# An antibody Fv against a Cro/CI family regulator

Target, a Cro/CI family transcriptional regulator from Betaproteobacteria: MVRSHLVELMRRHYLKATELARLANVNRSTVAALTRDRATRVDLSALERICTVLGCGLGDLLEIVPDEPRQNDNPPTARAT

Starting Fv: VH: EVKLLESGPGLVAPSESLSITCTISGFSVTDNAISWIRQPPGKGLEWLGVINIFGSTYFNSLFKSRLSITRDNSKSQVFLEMDSLQTDDTAMYYCAKAYVREDNLYWGQGTSVTVSS VL: EIVMTQSPKFMSTSIGDRVNITCKATQNVYNDVTWYQQKPGQSPQALIFLASERNTGVPARFTGSGSGTDFTLTINNVKSEDLADYFCLQLDSLPHTFGSGTKLEIK

Predicted structure:
Amino acid sequence: MVRSHLVELMRRHYLKATELARLANVNRSTVAALTRDRATRVDLSALERICTVLGCGLGDLLEIVPDEPRQNDNPPTARAT
Amino acid sequence: EVKLLESGPGLVAPSESLSITCTISGFSVTDNAISWIRQPPGKGLEWLGVINIFGSTYFNSLFKSRLSITRDNSKSQVFLEMDSLQTDDTAMYYCAKAYVREDNLYWGQGTSVTVSS
Amino acid sequence: EIVMTQSPKFMSTSIGDRVNITCKATQNVYNDVTWYQQKPGQSPQALIFLASERNTGVPARFTGSGSGTDFTLTINNVKSEDLADYFCLQLDSLPHTFGSGTKLEIK
């Protein structure tokens, strides 16, 4: 899954979501979705503008993390041996 | 070397205004947020407010109506102003470089302000 | 705003003892809690960052633990130089808020 670090980055810069949205010229709903890890689609230009305001790379903002196993999911095949 | 040095009036009469200067060296005032904190005698610490690198300010709601934080980038200075002082505003006042990873938060030495007639 | 409830307010202990100081937040602050030591007549100095990361030069007998809402500073093998006030600070949300402090005396 993709995890957003936007909350941590905003704290580090003492930025509220409304201020970041204004400075980056993005919708407040885009910022809100990223702060709650609910974004499934984000405009690449919006991501670039957010990173520019925060002075960070895209990899600082977004991280691929391992999914948790689902309750009824089978374990990975390699571990089932 | 990172340094923050507070300079204030020492003694202020009730109902007057307070102005404290934080003079900064070893880092840029535009690259780091600066917080203001106070400690009344024999009491705990109170966070007053912050100015972020973009110049926006945020204040503790208990003090919001009386506080102003500004900066002068060319002098490497941040200013705290507080209106309508009363005796319970007597405290040690600190500026601090906001939240820095493993190097500590860098607090100034503080400046004592006494509100008395 | 987030309230940090710190306890105990006062503690008297003996050299060599183990001391626990707690802070409880009124809402999730993740791991964004810093513990400070303030020796008499000095400015506060950070001991522990991000709930559990020891600052450079801080003795290993100081440890931090917890996440979310419950945080603990532990002092193992208390020494006479540990006489100080201790407090937590949450850095998750504005306004930042301090715990009320713990005065540690050494018997």

Heavy- and light-chain residues carry the prefixes H: and L:, numbered sequentially along each chain; unprefixed residues are the target's. The starting site centers on Tyr14, a loop residue surrounded by H:Ala33, H:Val50, H:Asn52, H:Ala98, L:Leu94 and L:His96. On one side, CDR-H2 meets Leu15, Lys16, Glu19, Leu23 and Val53. On the other, L:Asp32 and L:Asp92 form salt bridges with Arg11.

All structures here are computed, so every effect on binding is a prediction rather than a measurement.

## CDR-H2

The predicted affinity of the H:I53F candidate comes out behind the starting design's. H:Ile53 only grazes His13, and with phenylalanine the complex has no reliable pose. The ring may be too bulky here.

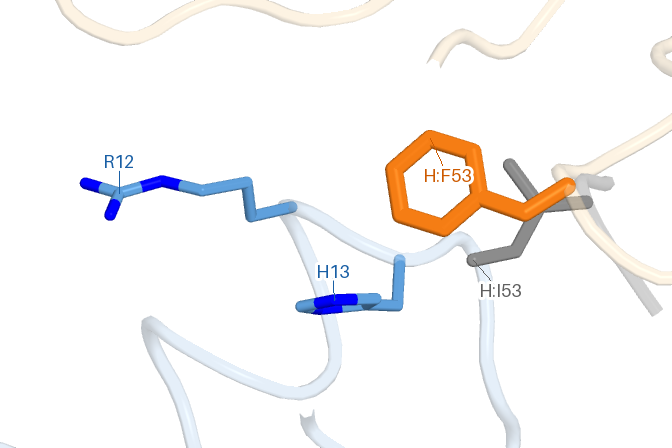
H:I53F near Arg12 and His13, overlaid on the earlier pose, with the old side chain gray, the new one orange and target residues blue. Each close-up shows one of several predicted models, with close polar atoms joined by dashes; the discussion ignores those that don't recur across predictions.

H:S56R reduces predicted binding. H:Ser56 hydrogen-bonds to Glu19, whereas the arginine candidate cannot be placed with confidence. Although arginine complements that acid in charge, it may be too long for the spacing.

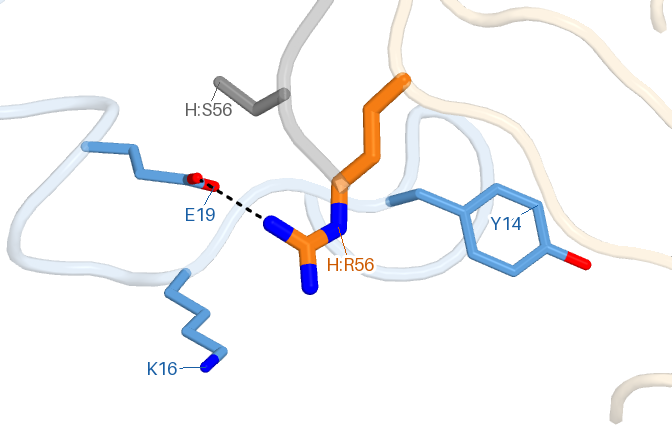
H:S56R with Tyr14, Lys16 and Glu19.

## The charged patch around Arg11

Against the starting design, L:D32S likely wins on binding by a wide margin. Position L:32 trades its salt bridge with Arg11 for a hydrogen bond to Arg79, and CDR-H3 engages: H:Val100 rests against His13, H:Arg101 pairs with Asp60, and H:Asp103 pairs with Arg12. A small neutral residue seems to allow a better overall arrangement. This becomes the best design so far.

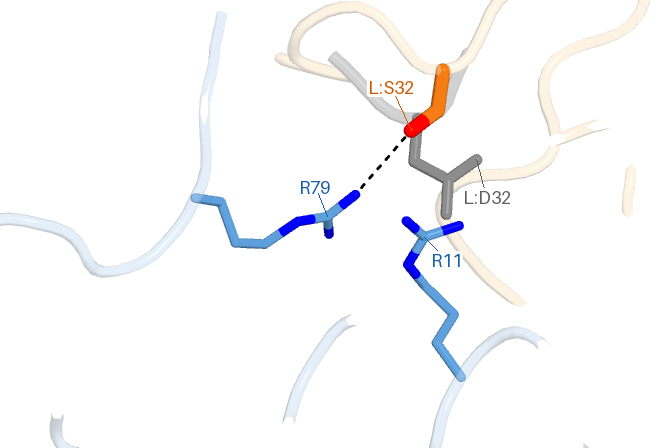
L:D32S with Arg11 and Arg79.

Modeled binding after H:R101D with L:D92E moves sharply downward from the new best. H:101 loses its salt bridge with Asp60 and shows only a backbone hydrogen bond to Arg12, while L:92 switches from Arg79 to Arg11. An acid near Asp60 is plausibly repelled, though this candidate cannot separate the two mutations.

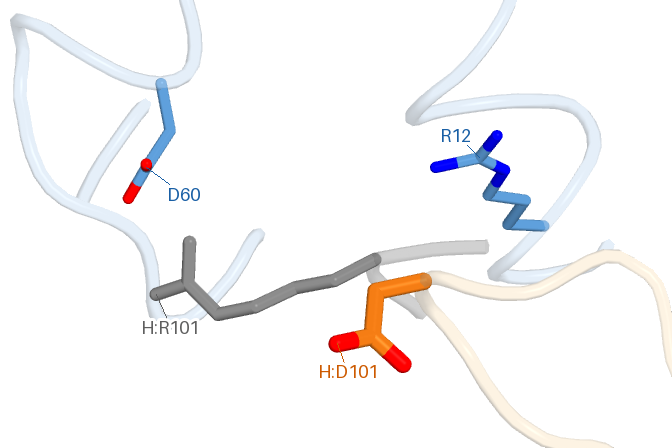
H:R101D with Arg12 and Asp60.

## The Tyr14 pocket and neighboring charges

Set against the best design so far, H:D103N with L:H96Y comes out far behind in predicted affinity. H:Asp103 bridges Arg11 and Arg12, and L:His96 both touches and hydrogen-bonds to Tyr14. No dependable pose remains. Lost charge, a crowded pocket or both could be responsible.

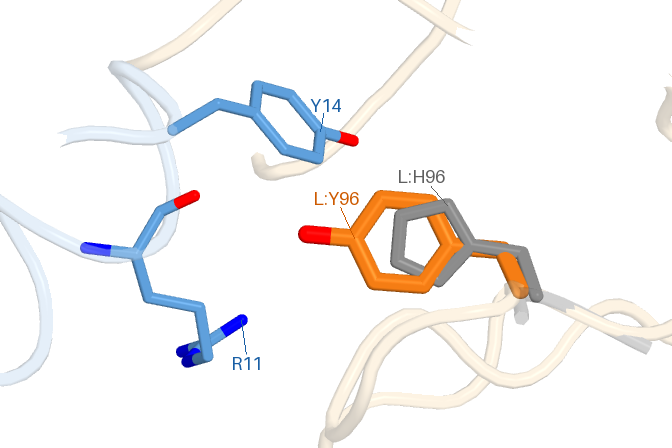
L:H96Y overlaid on the earlier pose, with Arg11 and Tyr14.

Together, H:A33V and H:Y58F reduce computed binding. Both positions still touch Tyr14, but H:58 loses Lys16, and H:Asn52 stops lying against Tyr14. The larger valine or the missing hydroxyl may shift the pocket's fit.

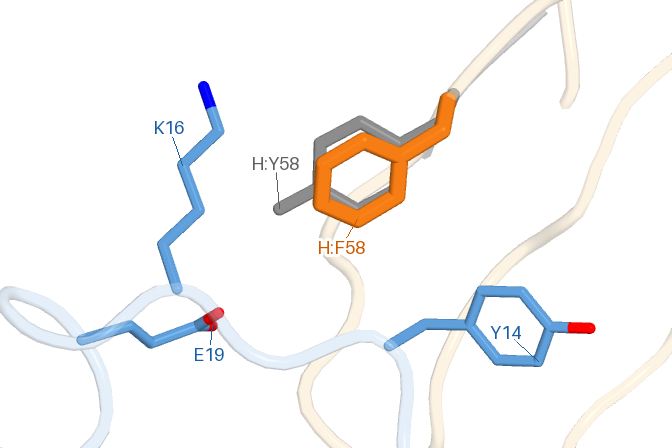
H:Y58F with Tyr14, Lys16 and Glu19.

Against the best design so far, H:D103N with L:D92V likely loses heavily on binding. These mutations neutralize the acids that pair with Arg11 and Arg12 (H:Asp103) and with Arg79 (L:Asp92), and the binding mode becomes uncertain. The arginines appear to need countercharges, though each acid's share is unknown.

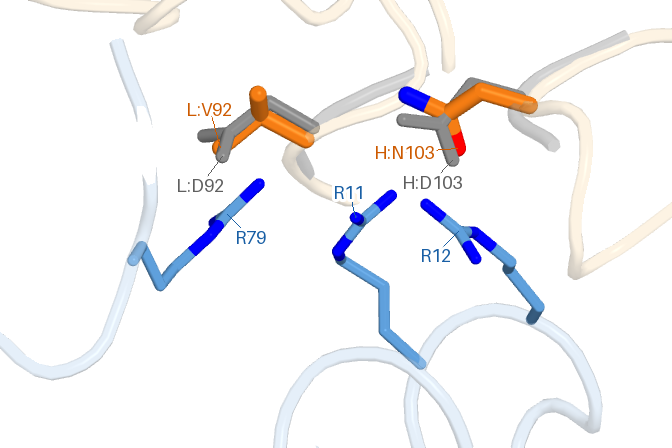
H:D103N and L:D92V overlaid on the earlier pose, with Arg11, Arg12 and Arg79.

Predicted binding after H:V50W with L:N31Y falls steeply. H:Val50 lines the Tyr14 pocket, whereas L:Asn31 has no lasting target contact. The candidate finds no convincing pose. Tryptophan may overfill the pocket, but the new tyrosine could also contribute.

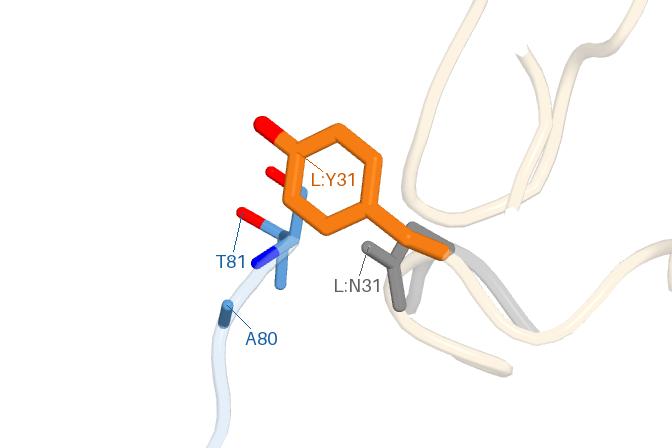
L:N31Y overlaid on the earlier pose, with Ala80 and Thr81.

## The rim near Arg12, His13 and Arg79

The modeled affinity of L:L50F comes out far behind the best design so far. Leucine only brushes Arg12, while phenylalanine lies against it. Aromatic rings often suit arginine, so the added contact does not explain the loss.

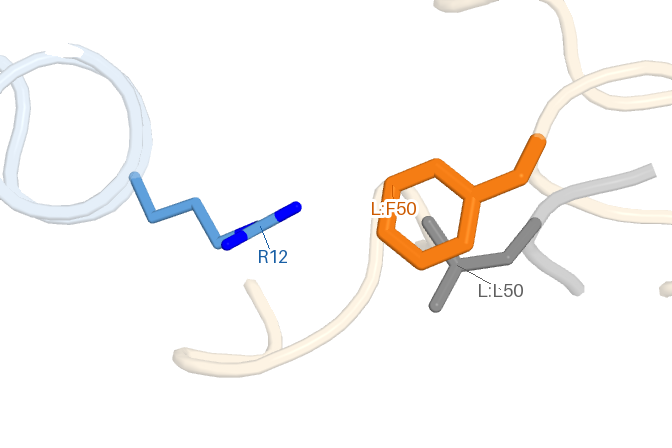
L:L50F with Arg12.

In this binder, L:Y30G leaves predicted binding about the same. The tyrosine ring lies against Arg79, and glycine gives up that contact, which seems dispensable in this setting. The tyrosine is retained.

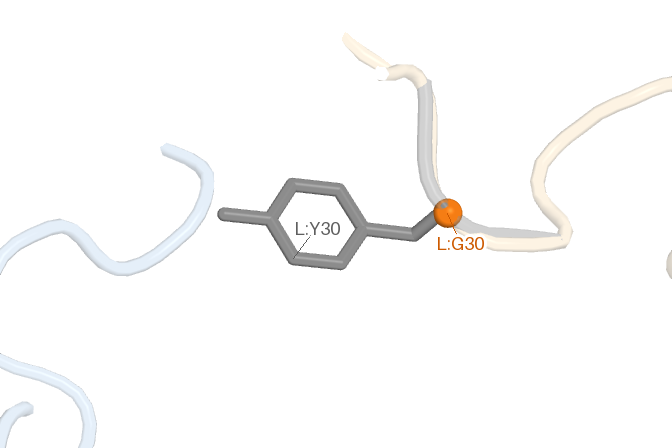
L:Y30G, with the old binder overlaid on the new pose and no target residue close enough to draw.

Against the best design so far, H:Y99N with H:V100I likely loses on binding. H:99 gives up a faint contact with Arg12, and H:100 leaves His13 and merely skims Arg12. L:Tyr30 gains contact with Ala78, which apparently does not compensate for a looser CDR-H3.

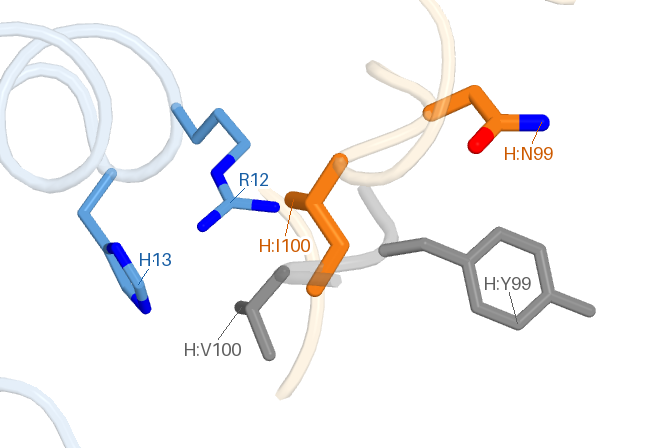
H:V100I and H:Y99N with Arg12 and His13.

Computed binding after H:D31I moves downward. The aspartate is in marginal contact with His13, and isoleucine makes no stable contact. Such a small change in contacts explains little, though an exposed hydrophobic group may be unfavorable.

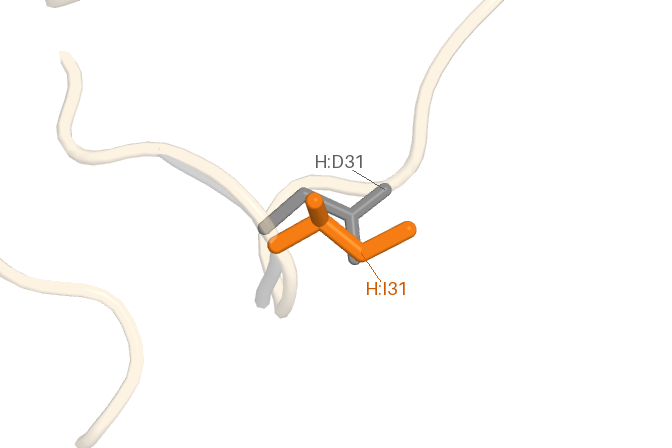
H:D31I, with no target residue close enough to draw.

## Around Tyr14 and Arg11

The predicted affinity of H:V50I with L:L91I comes out far behind the best design so far. H:Val50 touches Tyr14, and L:Leu91 makes a backbone hydrogen bond with Arg11. The candidate has no trustworthy pose, suggesting that even an added carbon or a shifted branch can disturb this region.

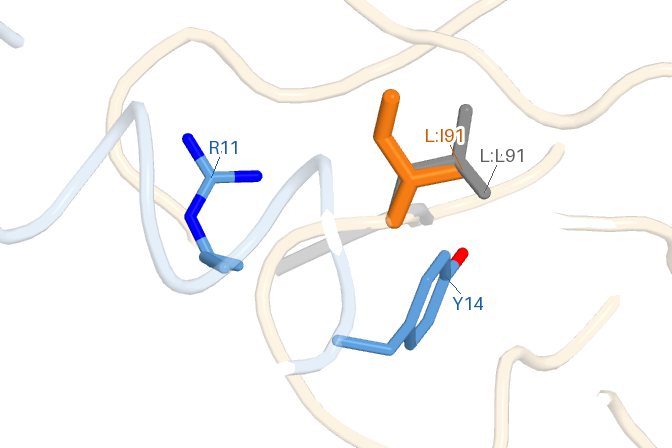
L:L91I overlaid on the earlier pose, with Arg11 and Tyr14.

Combined, H:Y58K and H:D103F greatly reduce expected binding. H:Tyr58 lies against Tyr14 and Lys16, and H:Asp103 pairs with Arg11 and Arg12; after mutation, the pose is unresolved. Lysine could repel Lys16 and phenylalanine cannot form salt bridges, so either may be at fault.

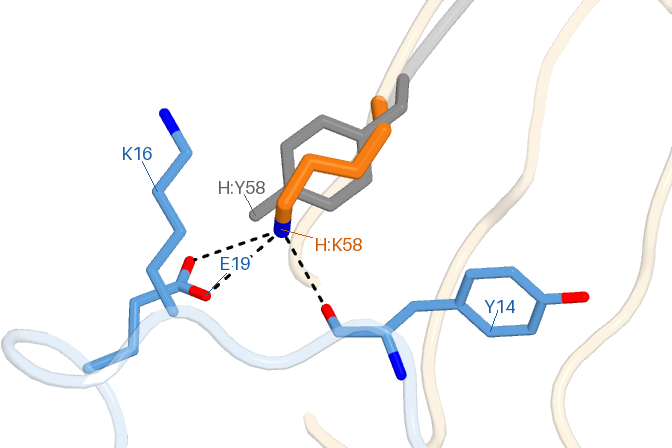
H:Y58K with Tyr14, Lys16 and Glu19.

Against the best design so far, L:D92E alone likely wins on binding. Aspartate pairs with Arg79, while glutamate, one methylene longer, reaches Arg11 as well. The mutation is carried forward. Its benefit here points to H:R101D as the probable cause of their earlier joint loss.

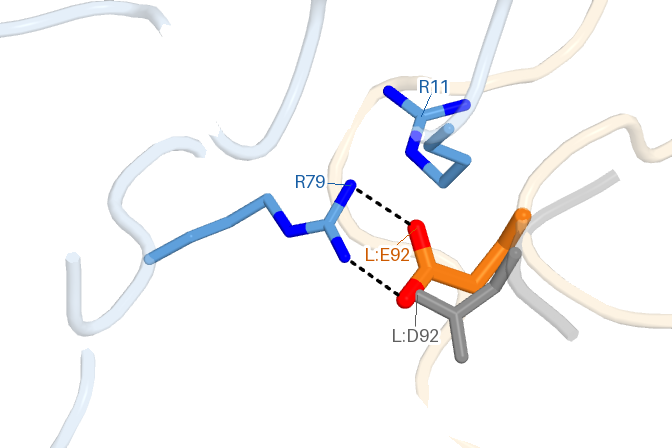
L:D92E with Arg11 and Arg79.

## CDR-H3, CDR-L1 and CDR-H2

Modeled binding after H:V100Q drops far below the updated best. H:Val100 sits against His13 and makes a backbone hydrogen bond with Arg12, whereas glutamine only grazes Arg12. H:Arg101 loses Arg12 and Asp60, and H:Asp103 loses Arg12. New contacts arise (H:Phe54 with His13, H:Ala98 with Tyr14, L:Ser32 with Arg11), but the compact valine seems necessary to seat the loop.

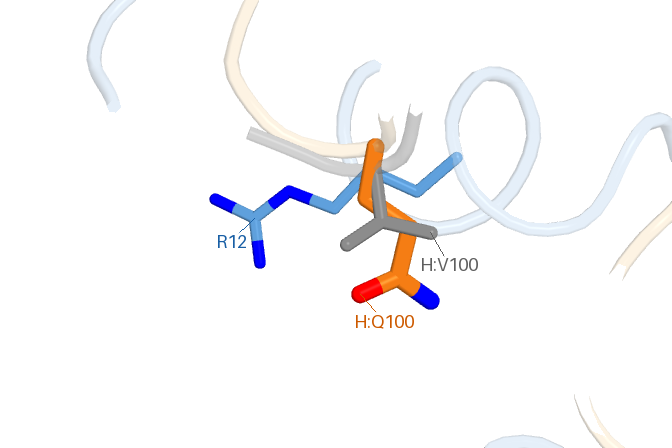
H:V100Q with Arg12, the old binder overlaid on the new pose.

With L:Glu92 now present, the predicted affinity of L:Y30G comes out behind the best design so far. The ring's contact with Arg79 again disappears, and this time the loss of L:Glu92's salt bridge to Arg79 is also seen, although L:Ser32 gains a hydrogen bond to Arg11. The tyrosine may hold Arg79 in place for the glutamate, which would explain why the same mutation was neutral earlier.

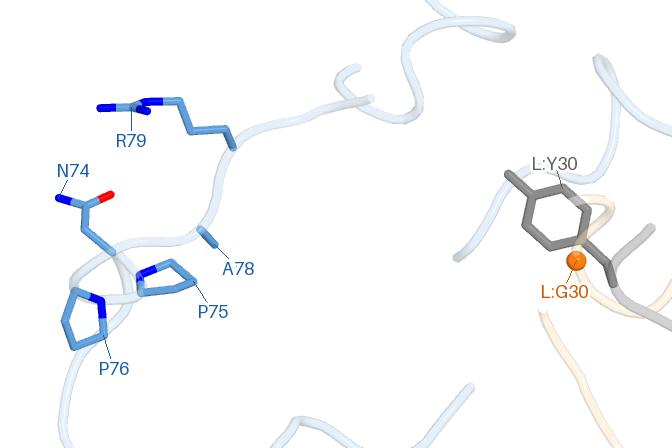
L:Y30G with Asn74, Pro75, Pro76, Ala78 and Arg79.

In this binder, H:S56T with H:L105F boosts predicted binding. Threonine keeps serine's hydrogen bond to Glu19 and adds a methyl group. At H:105, leucine has no consistent contact, while phenylalanine just reaches Tyr14. H:Tyr58 loses Lys16. These modest changes do not clearly explain the gain, and neither mutation can be credited alone. Both are kept.

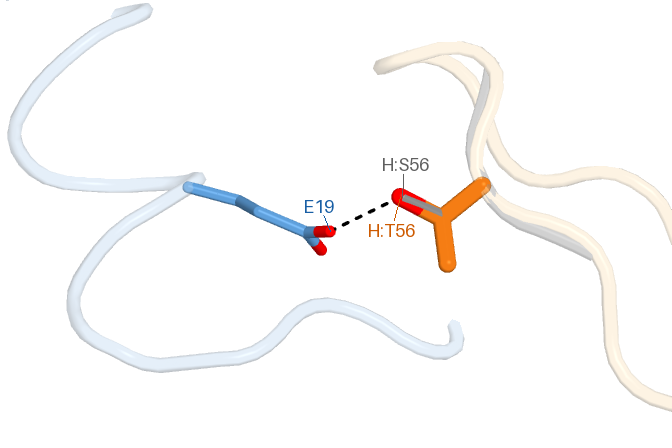
H:S56T with Glu19.

## The resulting design

The best design overall carries L:D32S, L:D92E, H:S56T and H:L105F. It has a confidently modeled interface and is predicted to bind far better than the starting Fv.

Final Fv: VH: EVKLLESGPGLVAPSESLSITCTISGFSVTDNAISWIRQPPGKGLEWLGVINIFGTTYFNSLFKSRLSITRDNSKSQVFLEMDSLQTDDTAMYYCAKAYVREDNFYWGQGTSVTVSS VL: EIVMTQSPKFMSTSIGDRVNITCKATQNVYNSVTWYQQKPGQSPQALIFLASERNTGVPARFTGSGSGTDFTLTINNVKSEDLADYFCLQLESLPHTFGSGTKLEIK

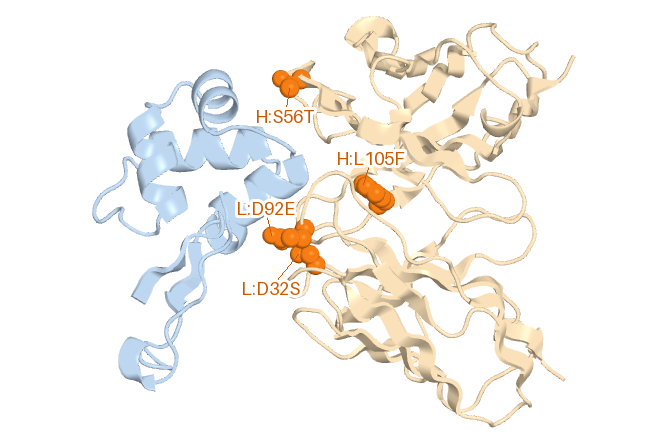
The whole final complex, with the target pale blue, the binder pale orange and side chains that differ from the start as orange spheres.

## What this target wants

The predictions favor a close-fitting pocket for Tyr14: small residues at H:33 and H:50, hydrogen bonds from H:Asn52 and L:His96, and walls formed by H:Tyr58 and L:Leu94. Next to it, H:Ile53 and H:Phe54 cover the hydrophobic patch around Leu23, and a short hydroxyl side chain at H:56 meets Glu19.

Charge is favored in specific places: aspartate at H:103 for Arg11 and Arg12, arginine at H:101 for Asp60, and glutamate at L:92, which in the final model pairs with Arg79, itself flanked by L:Tyr30. At L:32, neutral serine is strongly preferred to aspartate. Valine at H:100 appears to anchor CDR-H3 against His13.

The predictions argue against phenylalanine at H:53 or L:50, arginine at H:56, glutamine at H:100 and isoleucine at H:31. They also disfavor enlarging H:33, H:50 or L:96, neutralizing H:103 and reversing the charge at H:101, although that evidence comes only from paired mutations.